Interviewer: The target is a PadR N-terminal domain-containing transcription regulator from Bacillota: MNNREWLRTGSRYMLLSLLSEREMYGYEIIKELESRSEHVFEMKEGTLYPILHRLEKEGYLYAKTKTSEAGKDRKYYGLTRLGHKQLQEEKSVWKEFSESVEKVVSSTRFQNS

The starting antibody Fv, numbered sequentially along each chain, is: VH: QVQLVQSGAEVKKPGSSVKVSCKASGGTKSSYDISWVRQAPGQGLEYLGEVNIFSGKANYNKKFKGRVTITADKSTSTAYMELSSLRSEDTAVYYCARESLEDGPGLSGLEYWGQGTMVTVSS VL: DVVMTQSPLSLPVTLGQPASISCRSSQSVLDSNGLTYVNWFQQRPGQSPRRLIYKVSNRSSGVPDRFSGSGSGTDFTLKISRVEAEDVGVYYCMQISPPTITFGQGTKLEIK

This is the structural model for those sequences.
């Protein structure tokens, strides 16, 4: 499976969903993606931060400086109210995409060929 | 701390429009939403919509069917609510409100409120 | 749309006695992330609303500990353990089901 294609398609949905649960800083987001996907999604900082900055500029995220458990100041991200609305839209887009793919690959005509 | 200061009271005729401003100051320099809530005399609170101060993207209560336009000016941290085709039942105090970014995960609701702007619609 | 229904709409209370206000949503307001966004506001005569409680049970800064919130699913309660004269006003519940916000009708608390 092409990991980058799935990451590109679902990355906004996954990031919005994670940040709807709690505020996280970049390293935490990377670790949550890895652990929840059983290491299928291994997002790098170079990929993550441009997405976070775009989401923040679009108004879906807020950011603030907090002291982490390790005692260092870090930039934490969370969802704005607009971000929560966008999460529902991203969920719908992903559902439609995934259902459409399943119709093509699971069609009775496809399976019998 | 966070303060929201609204423009002054207005008296309007039916069919006209009104634009109320809400200037935010204090707090962090991060993205946030400004919500608009109104209250007719002796009545409850009614949500109108909101705008994100960074992006200018707005959401509206469907009840107002495009009569309300909510905008933001990021450079002055000011939100605006414009209500068109005014009717006598639009007579109300119009509040702006802002969420706190200090209340942990998820949505914490409307922590900071402006002083309110009385809009009177009379013929 | 989620409708928030408060009861009672009028609440006369003797000073020093407890008060309880109920708020019921027309559907579950439990978000898929496991959080519930139900808030309580106090509005004293002639003033802007003041948030008392957020996310069901968290007190806002500066709110006396005689105010408490509880509930889940569709049923939510604001309690005042001992009503004081300064508690006179109208109390509103509010829910957030992103991006919509809905208020209850209000409960007018009076000292009898």
């Amino acid at each position: 499976m092409n990991n980058r294609e799935w990451l590109r398609t679902g990355s906004r949905y996954m990031l919005l969903s994670l940040l709807s649960e709690r505020e996280m800083y970049g390293y935490e987001i990377i670790k949550e993606l890895e652990s929840r996907s059983e290491h299928v999604f291994e997002m790098k900082e170079g990929t993550l931060y441009p997405i976070l900055h775009r989401l923040e500029k679009e108004g879906y995220l807020y950011a603030k400086t907090k002291t982490s458990e390790a005692g260092k100041d870090r930039k934490y991200y969370g969802l704005t109210r607009l971000g929560h609305k966008q999460l529902q839209e991203e969920k719908s887009v992903w559902k439609e995409f995934s259902e459409s793919v399943e119709k093509v690959v699971s069609s009775t005509r496809f399976q019998n060929s | 701390q966070v303060q929201l200061v609204q423009s002054g009271a207005e008296v309007k005729k039916p069919g006209s429009s009104v634009k109320v401003s809400c200037k935010a100051s204090g707090g962090t320099k991060s993205s946030y939403d400004i919500s608009w809530v109104r209250q007719a005399p002796g009545q409850g609170l009614e949500y109108l919509g909101e705008v994100n101060i960074f992006s200018g993207k707005a959401n509206y209560n469907k009840k107002f069917k495009g009569r309300v336009t909510i905008t933001a000016d990021k450079s002055t941290s000011t939100a605006y609510m414009e209500l068109s085709s005014l009717r006598s039942e639009d007579t109300a105090v119009y509040y702006c409100a802002r969420e706190s970014l200090e209340d942990g995960p998820g949505l914490s609701g409307l922590e900071y409120w402006g002083q309110g702007t009385m809009v009177t619609v009379s013929s | 749309d989620v409708v928030m229904t408060q009861s009672p709409l009028s609440l006369p209370v003797t000073l020093g006695q407890p008060a309880s206000i109920s708020c019921r949503s027309s559907q579950s307001v439990l978000d898929s992330n496991g959080l519930t966004y139900v808030n309580w506001f106090q509005q004293r005569p002639g003033q802007s609303p003041r948030r008392l409680i957020y996310k069901v049970s968290n007190r806002s800064s500066g709110v006396p500990d005689r105010f408490s919130g509880s509930g889940s699913g569709t049923d939510f309660t604001l309690k005042i353990s001992r009503v004081e004269a300064e508690d006179v006003g109208v109390y509103y519940c509010m829910q957030i089901s992103p991006p919509t916000i809905t208020f209850g009708q209000g409960t007018k608390l009076e000292i009898k």

Designer: Every structure and binding outcome here comes from computation rather than experiment.

Interviewer: Would heavy S30Y disrupt binding to the target?

Designer: Yes, predicted binding is badly disrupted. This CDR-H1 serine hydrogen-bonds to the backbone of target A63. Tyrosine may be too bulky there, but the variant has no reliable pose to inspect.

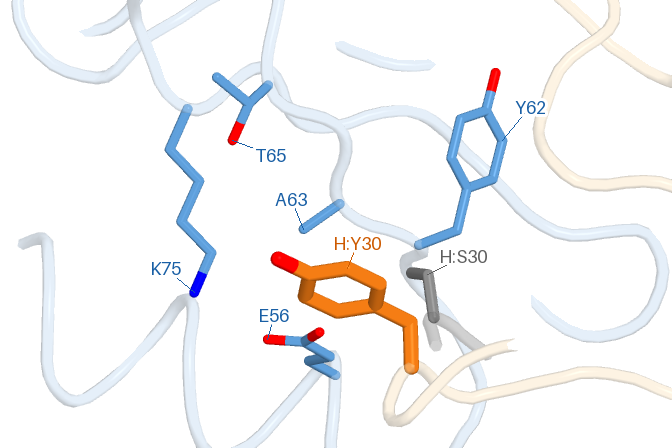
Heavy S30Y near target E56, Y62 and A63, with the old side chain gray, the new one orange and target residues blue. These views use one predicted model apiece and draw its polar contacts as dashes; the text counts only contacts that most of the models share.

Interviewer: After heavy L110W, does binding go down?

Designer: No, it is predicted to go up, making this the parent. The CDR-H3 leucine only grazes target R81, whereas tryptophan rests against it. A broad aromatic ring suits arginine, which may outweigh the lost hydrogen bond between heavy S35 and that residue.

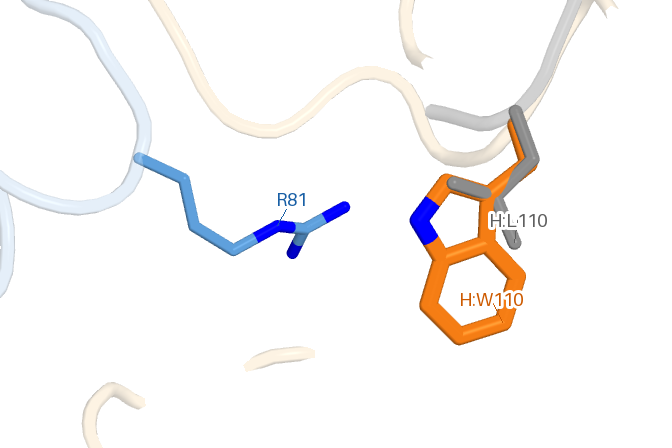
Heavy L110W beside target R81.

Interviewer: Are heavy F54K, S55G and P105N together likely to strengthen binding?

Designer: Yes, that is the prediction, and all three enter the parent. In CDR-H2, heavy K54 forms a salt bridge with target E56, which phenylalanine only brushes, while position 55 stays marginal. In CDR-H3, proline's packing against target R22 and E23 gives way to hydrogen bonds with the backbones of target L19, S20 and L79, plus one from asparagine's own backbone to target H84. This trial alone cannot divide the credit.

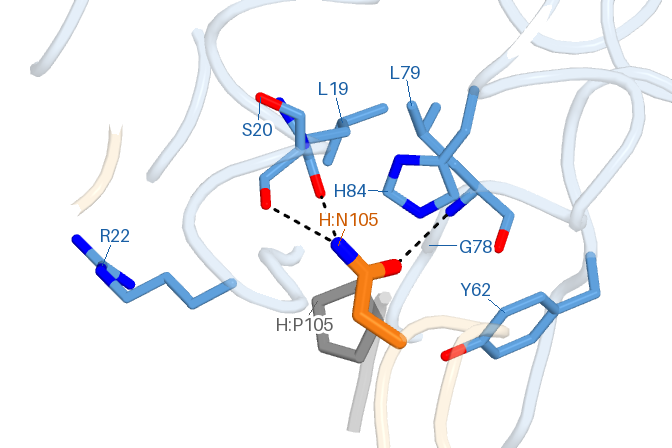
Heavy P105N among target L19, S20, R22, L79 and H84.

Interviewer: Would the reversal, heavy N105P, disrupt binding?

Designer: Yes, modelled binding weakens. Proline leans on target R22 but gives up asparagine's hydrogen bonds, and heavy S35 and G106 lose theirs to target R81. Proline cannot donate a hydrogen bond, which probably explains the preference for asparagine.

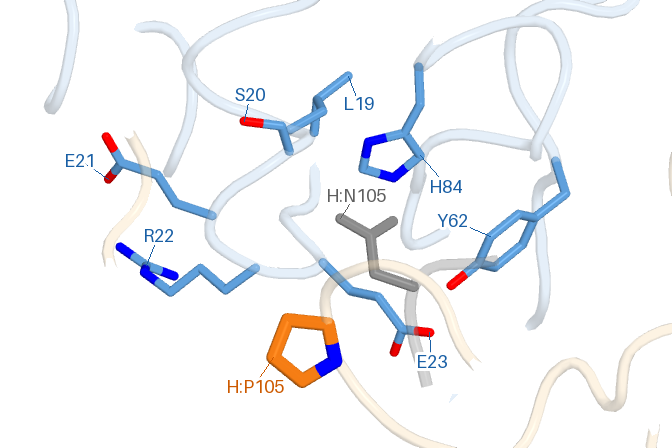
Heavy N105P near target L19, S20, R22 and H84.

Interviewer: Does binding drop after heavy S31L?

Designer: Yes, the computed drop is large. Serine sits loosely near target G59 and Y62, while leucine finds no stable contact. Neighboring heavy S30 also loses its bond to the backbone of target A63, so the added bulk may displace CDR-H1.

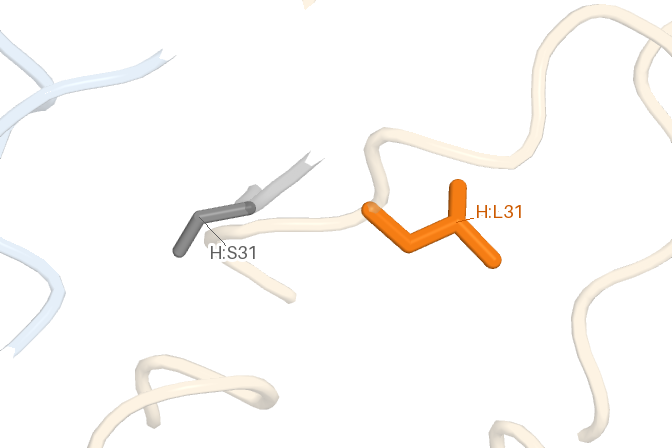
Heavy S31L, with the old binder laid onto the new pose and no target residue close enough to draw.

Interviewer: Is heavy G55L likely to strengthen binding?

Designer: No, it is expected to weaken it greatly. Like glycine, leucine only skims target E58 and G59. Some packing appears elsewhere, but heavy D33 and S35 lose hydrogen bonds to target R81, suggesting that a large side chain shifts the fit.

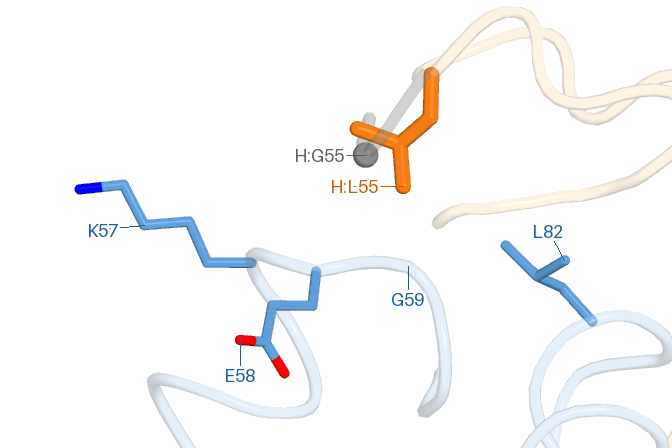
Heavy G55L near target K57, E58, G59 and L82.

Interviewer: Would combining heavy E50Q, N52L and L101H disrupt binding?

Designer: Yes, severely in the prediction, and no dependable pose emerges. In the parent, heavy E50 forms a salt bridge with target R81, heavy N52 bonds to the backbone of target G59, and heavy L101 lies against target Y62. Any of the replacements could contribute.

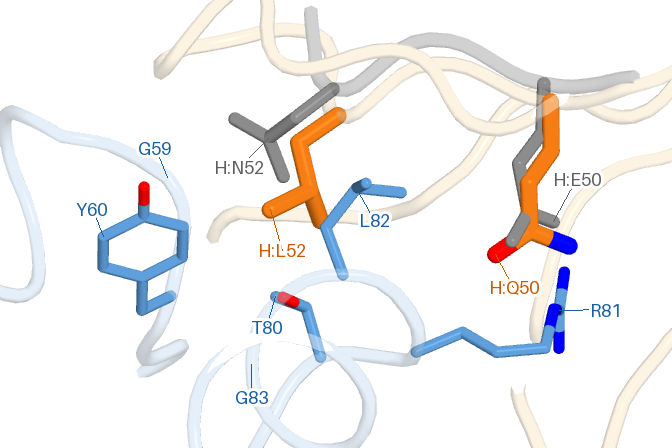
Heavy N52L and E50Q, laid onto the parent's pose near target G59, R81 and L82.

Interviewer: With heavy E50Q alone, does binding go down?

Designer: Yes, predicted binding falls steeply, again without a trustworthy pose. Glutamine keeps roughly the shape of glutamate but lacks its charge, so the salt bridge to target R81 looks essential. The other two replacements remain unjudged individually.

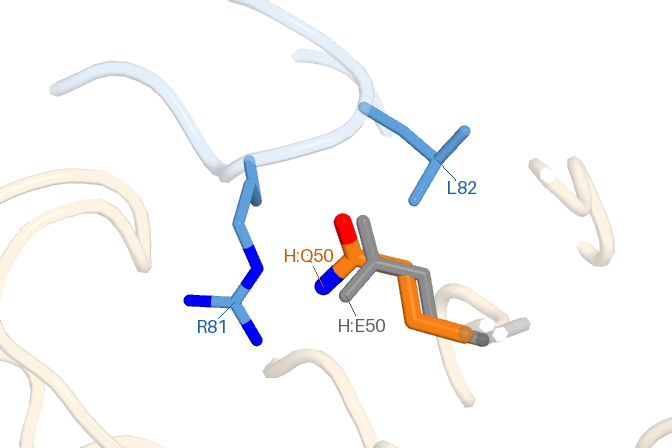
Heavy E50Q, laid onto the parent's pose beside target R81 and L82.

Interviewer: Is light L35Y likely to improve binding?

Designer: No, it is predicted to be about neutral, so the parent stays. Either side chain at this CDR-L1 position hardly reaches target E21. Heavy K57 gains a hydrogen bond to target Y60, with no evident benefit.

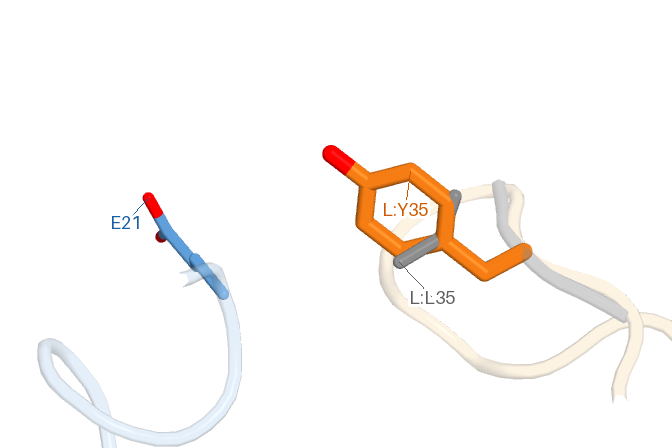
Light L35Y beside target E21.

Interviewer: Would heavy G55S impair binding?

Designer: Yes, computed binding is weaker, although serine touches target E58 and hydrogen-bonds to its backbone. Heavy L101 loses its packing against target Y62 while CDR-H1 gains contacts, so the contacts offer no clear explanation. Since both serine and leucine fare worse, the loop may need glycine's backbone freedom.

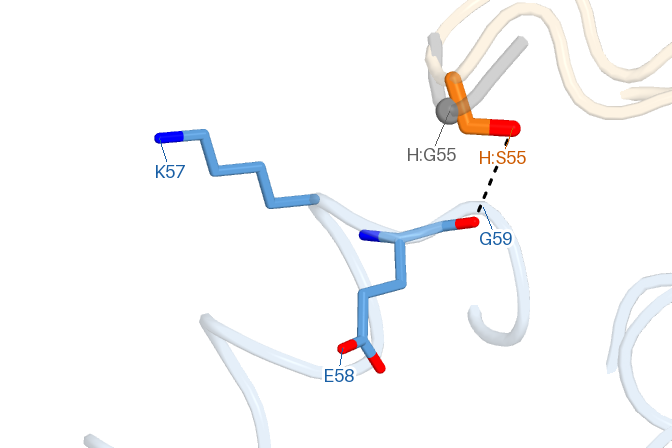
Heavy G55S near target K57, E58 and G59.

Interviewer: After heavy D33Q, N105I and W110Q together, does binding fall?

Designer: Yes, it is predicted to fall sharply, with no convincing pose. The replacements put at risk heavy D33's bonds to the backbones of target R81 and L82, heavy N105's polar contacts, and heavy W110's packing against target R81. Their separate costs are unknown.

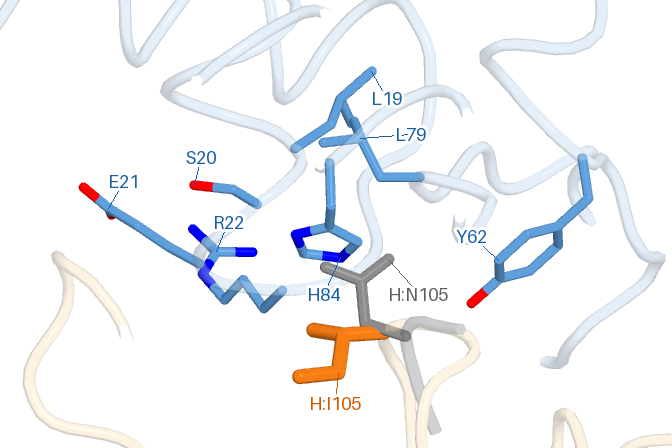
Heavy N105I near target L19, S20, L79 and H84.

Interviewer: Is heavy A58T likely to strengthen binding?

Designer: Yes, modelled binding improves, and this becomes the parent. The CDR-H2 alanine scarcely meets target L82 and K85. With threonine, the backbone hydrogen-bonds to target K85, and heavy K57 settles against target L82. Because the new bond uses the backbone, threonine may help by positioning this segment.

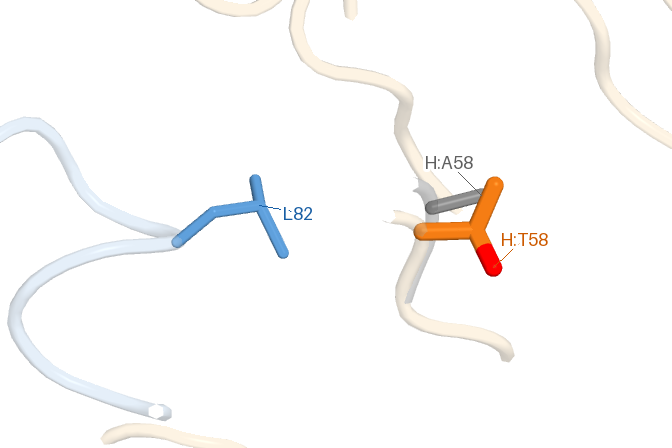
Heavy A58T beside target L82.

Interviewer: Would heavy D33M disrupt binding?

Designer: Yes, the predicted loss is large. Methionine still contacts target L82 but lacks aspartate's hydrogen bonds to the backbones of target R81 and L82. Heavy T58 and N59 also lose contacts with target K85. Hydrophobic packing apparently cannot replace a short, polar acceptor here.

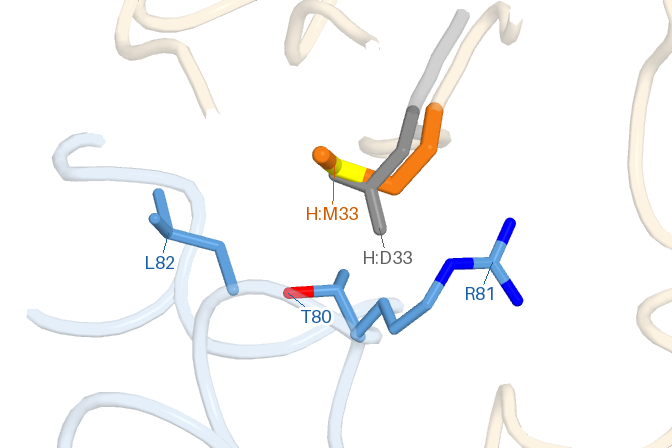
Heavy D33M near target T80, R81 and L82.

Interviewer: Does binding go down after heavy G106L?

Designer: Yes, it is expected to decline. Leucine gains packing against target Y62 and T80, but glycine's backbone bond to target R81 disappears, as does heavy S30's bond to target E56. Making room for leucine probably costs more than the packing returns.

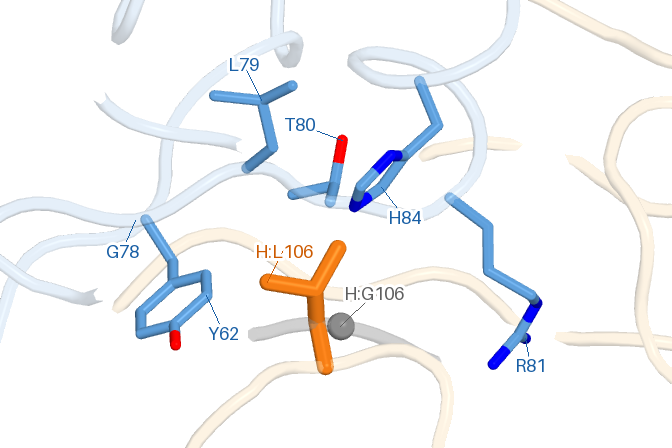
Heavy G106L among target Y62, T80 and R81.

Interviewer: Is heavy N52D likely to strengthen binding?

Designer: No, predicted binding is far weaker, and the pose is uncertain. Asparagine probably donates its hydrogen bond to the backbone carbonyl of target G59. Aspartate's side chain cannot, and it adds negative charge near that oxygen.

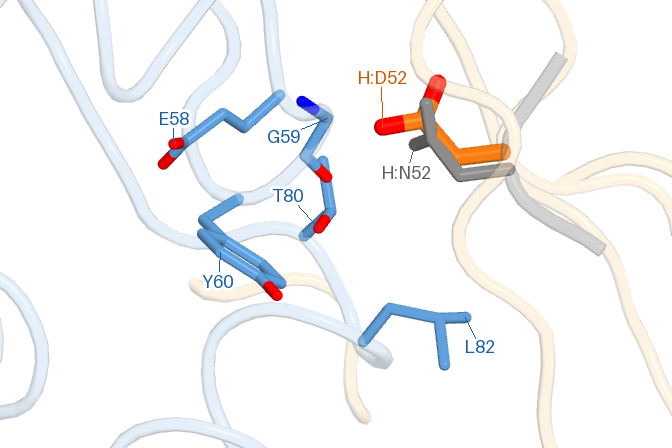
Heavy N52D, laid onto the parent's pose near target E58, G59 and Y60.

Interviewer: Which design comes out best overall?

Designer: The one carrying heavy F54K, S55G, A58T, P105N and L110W. Its predicted binding is far better than the starting design's, with moderate confidence in the interface. Its sequence is: VH: QVQLVQSGAEVKKPGSSVKVSCKASGGTKSSYDISWVRQAPGQGLEYLGEVNIKGGKTNYNKKFKGRVTITADKSTSTAYMELSSLRSEDTAVYYCARESLEDGNGLSGWEYWGQGTMVTVSS VL: DVVMTQSPLSLPVTLGQPASISCRSSQSVLDSNGLTYVNWFQQRPGQSPRRLIYKVSNRSSGVPDRFSGSGSGTDFTLKISRVEAEDVGVYYCMQISPPTITFGQGTKLEIK

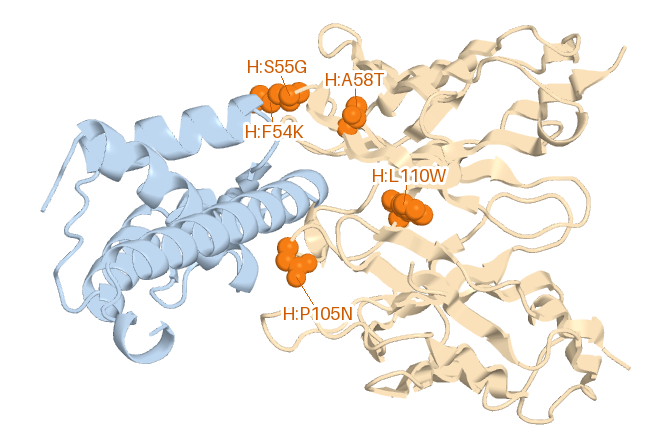
The final complex, with the target pale blue, the binder pale orange and side chains that differ from the start as orange spheres.

Interviewer: What does this target want from a binder?

Designer: The predictions favor surrounding target R81, with negative charge from heavy E50 and E99, a short acceptor for its backbone at heavy D33, and an aromatic ring at heavy 110. They also favor small polar residues that reach the target's backbone: heavy S30 for target A63, and heavy N52 for target G59. Threonine suits heavy 58 near target K85, and asparagine suits heavy 105.

Some contacts look changeable. In the final model, heavy N105 keeps only its backbone bond to target H84, and heavy W110's packing is no longer prominent. Heavy K54, never tested alone, lies against target K57 instead of pairing with target E56.

The predictions argue against neutralizing heavy E50, making heavy 52 acidic or heavy 33 hydrophobic, adding bulk at heavy 30 or 31, and giving up the glycines at heavy 55 and 106, even for extra contacts.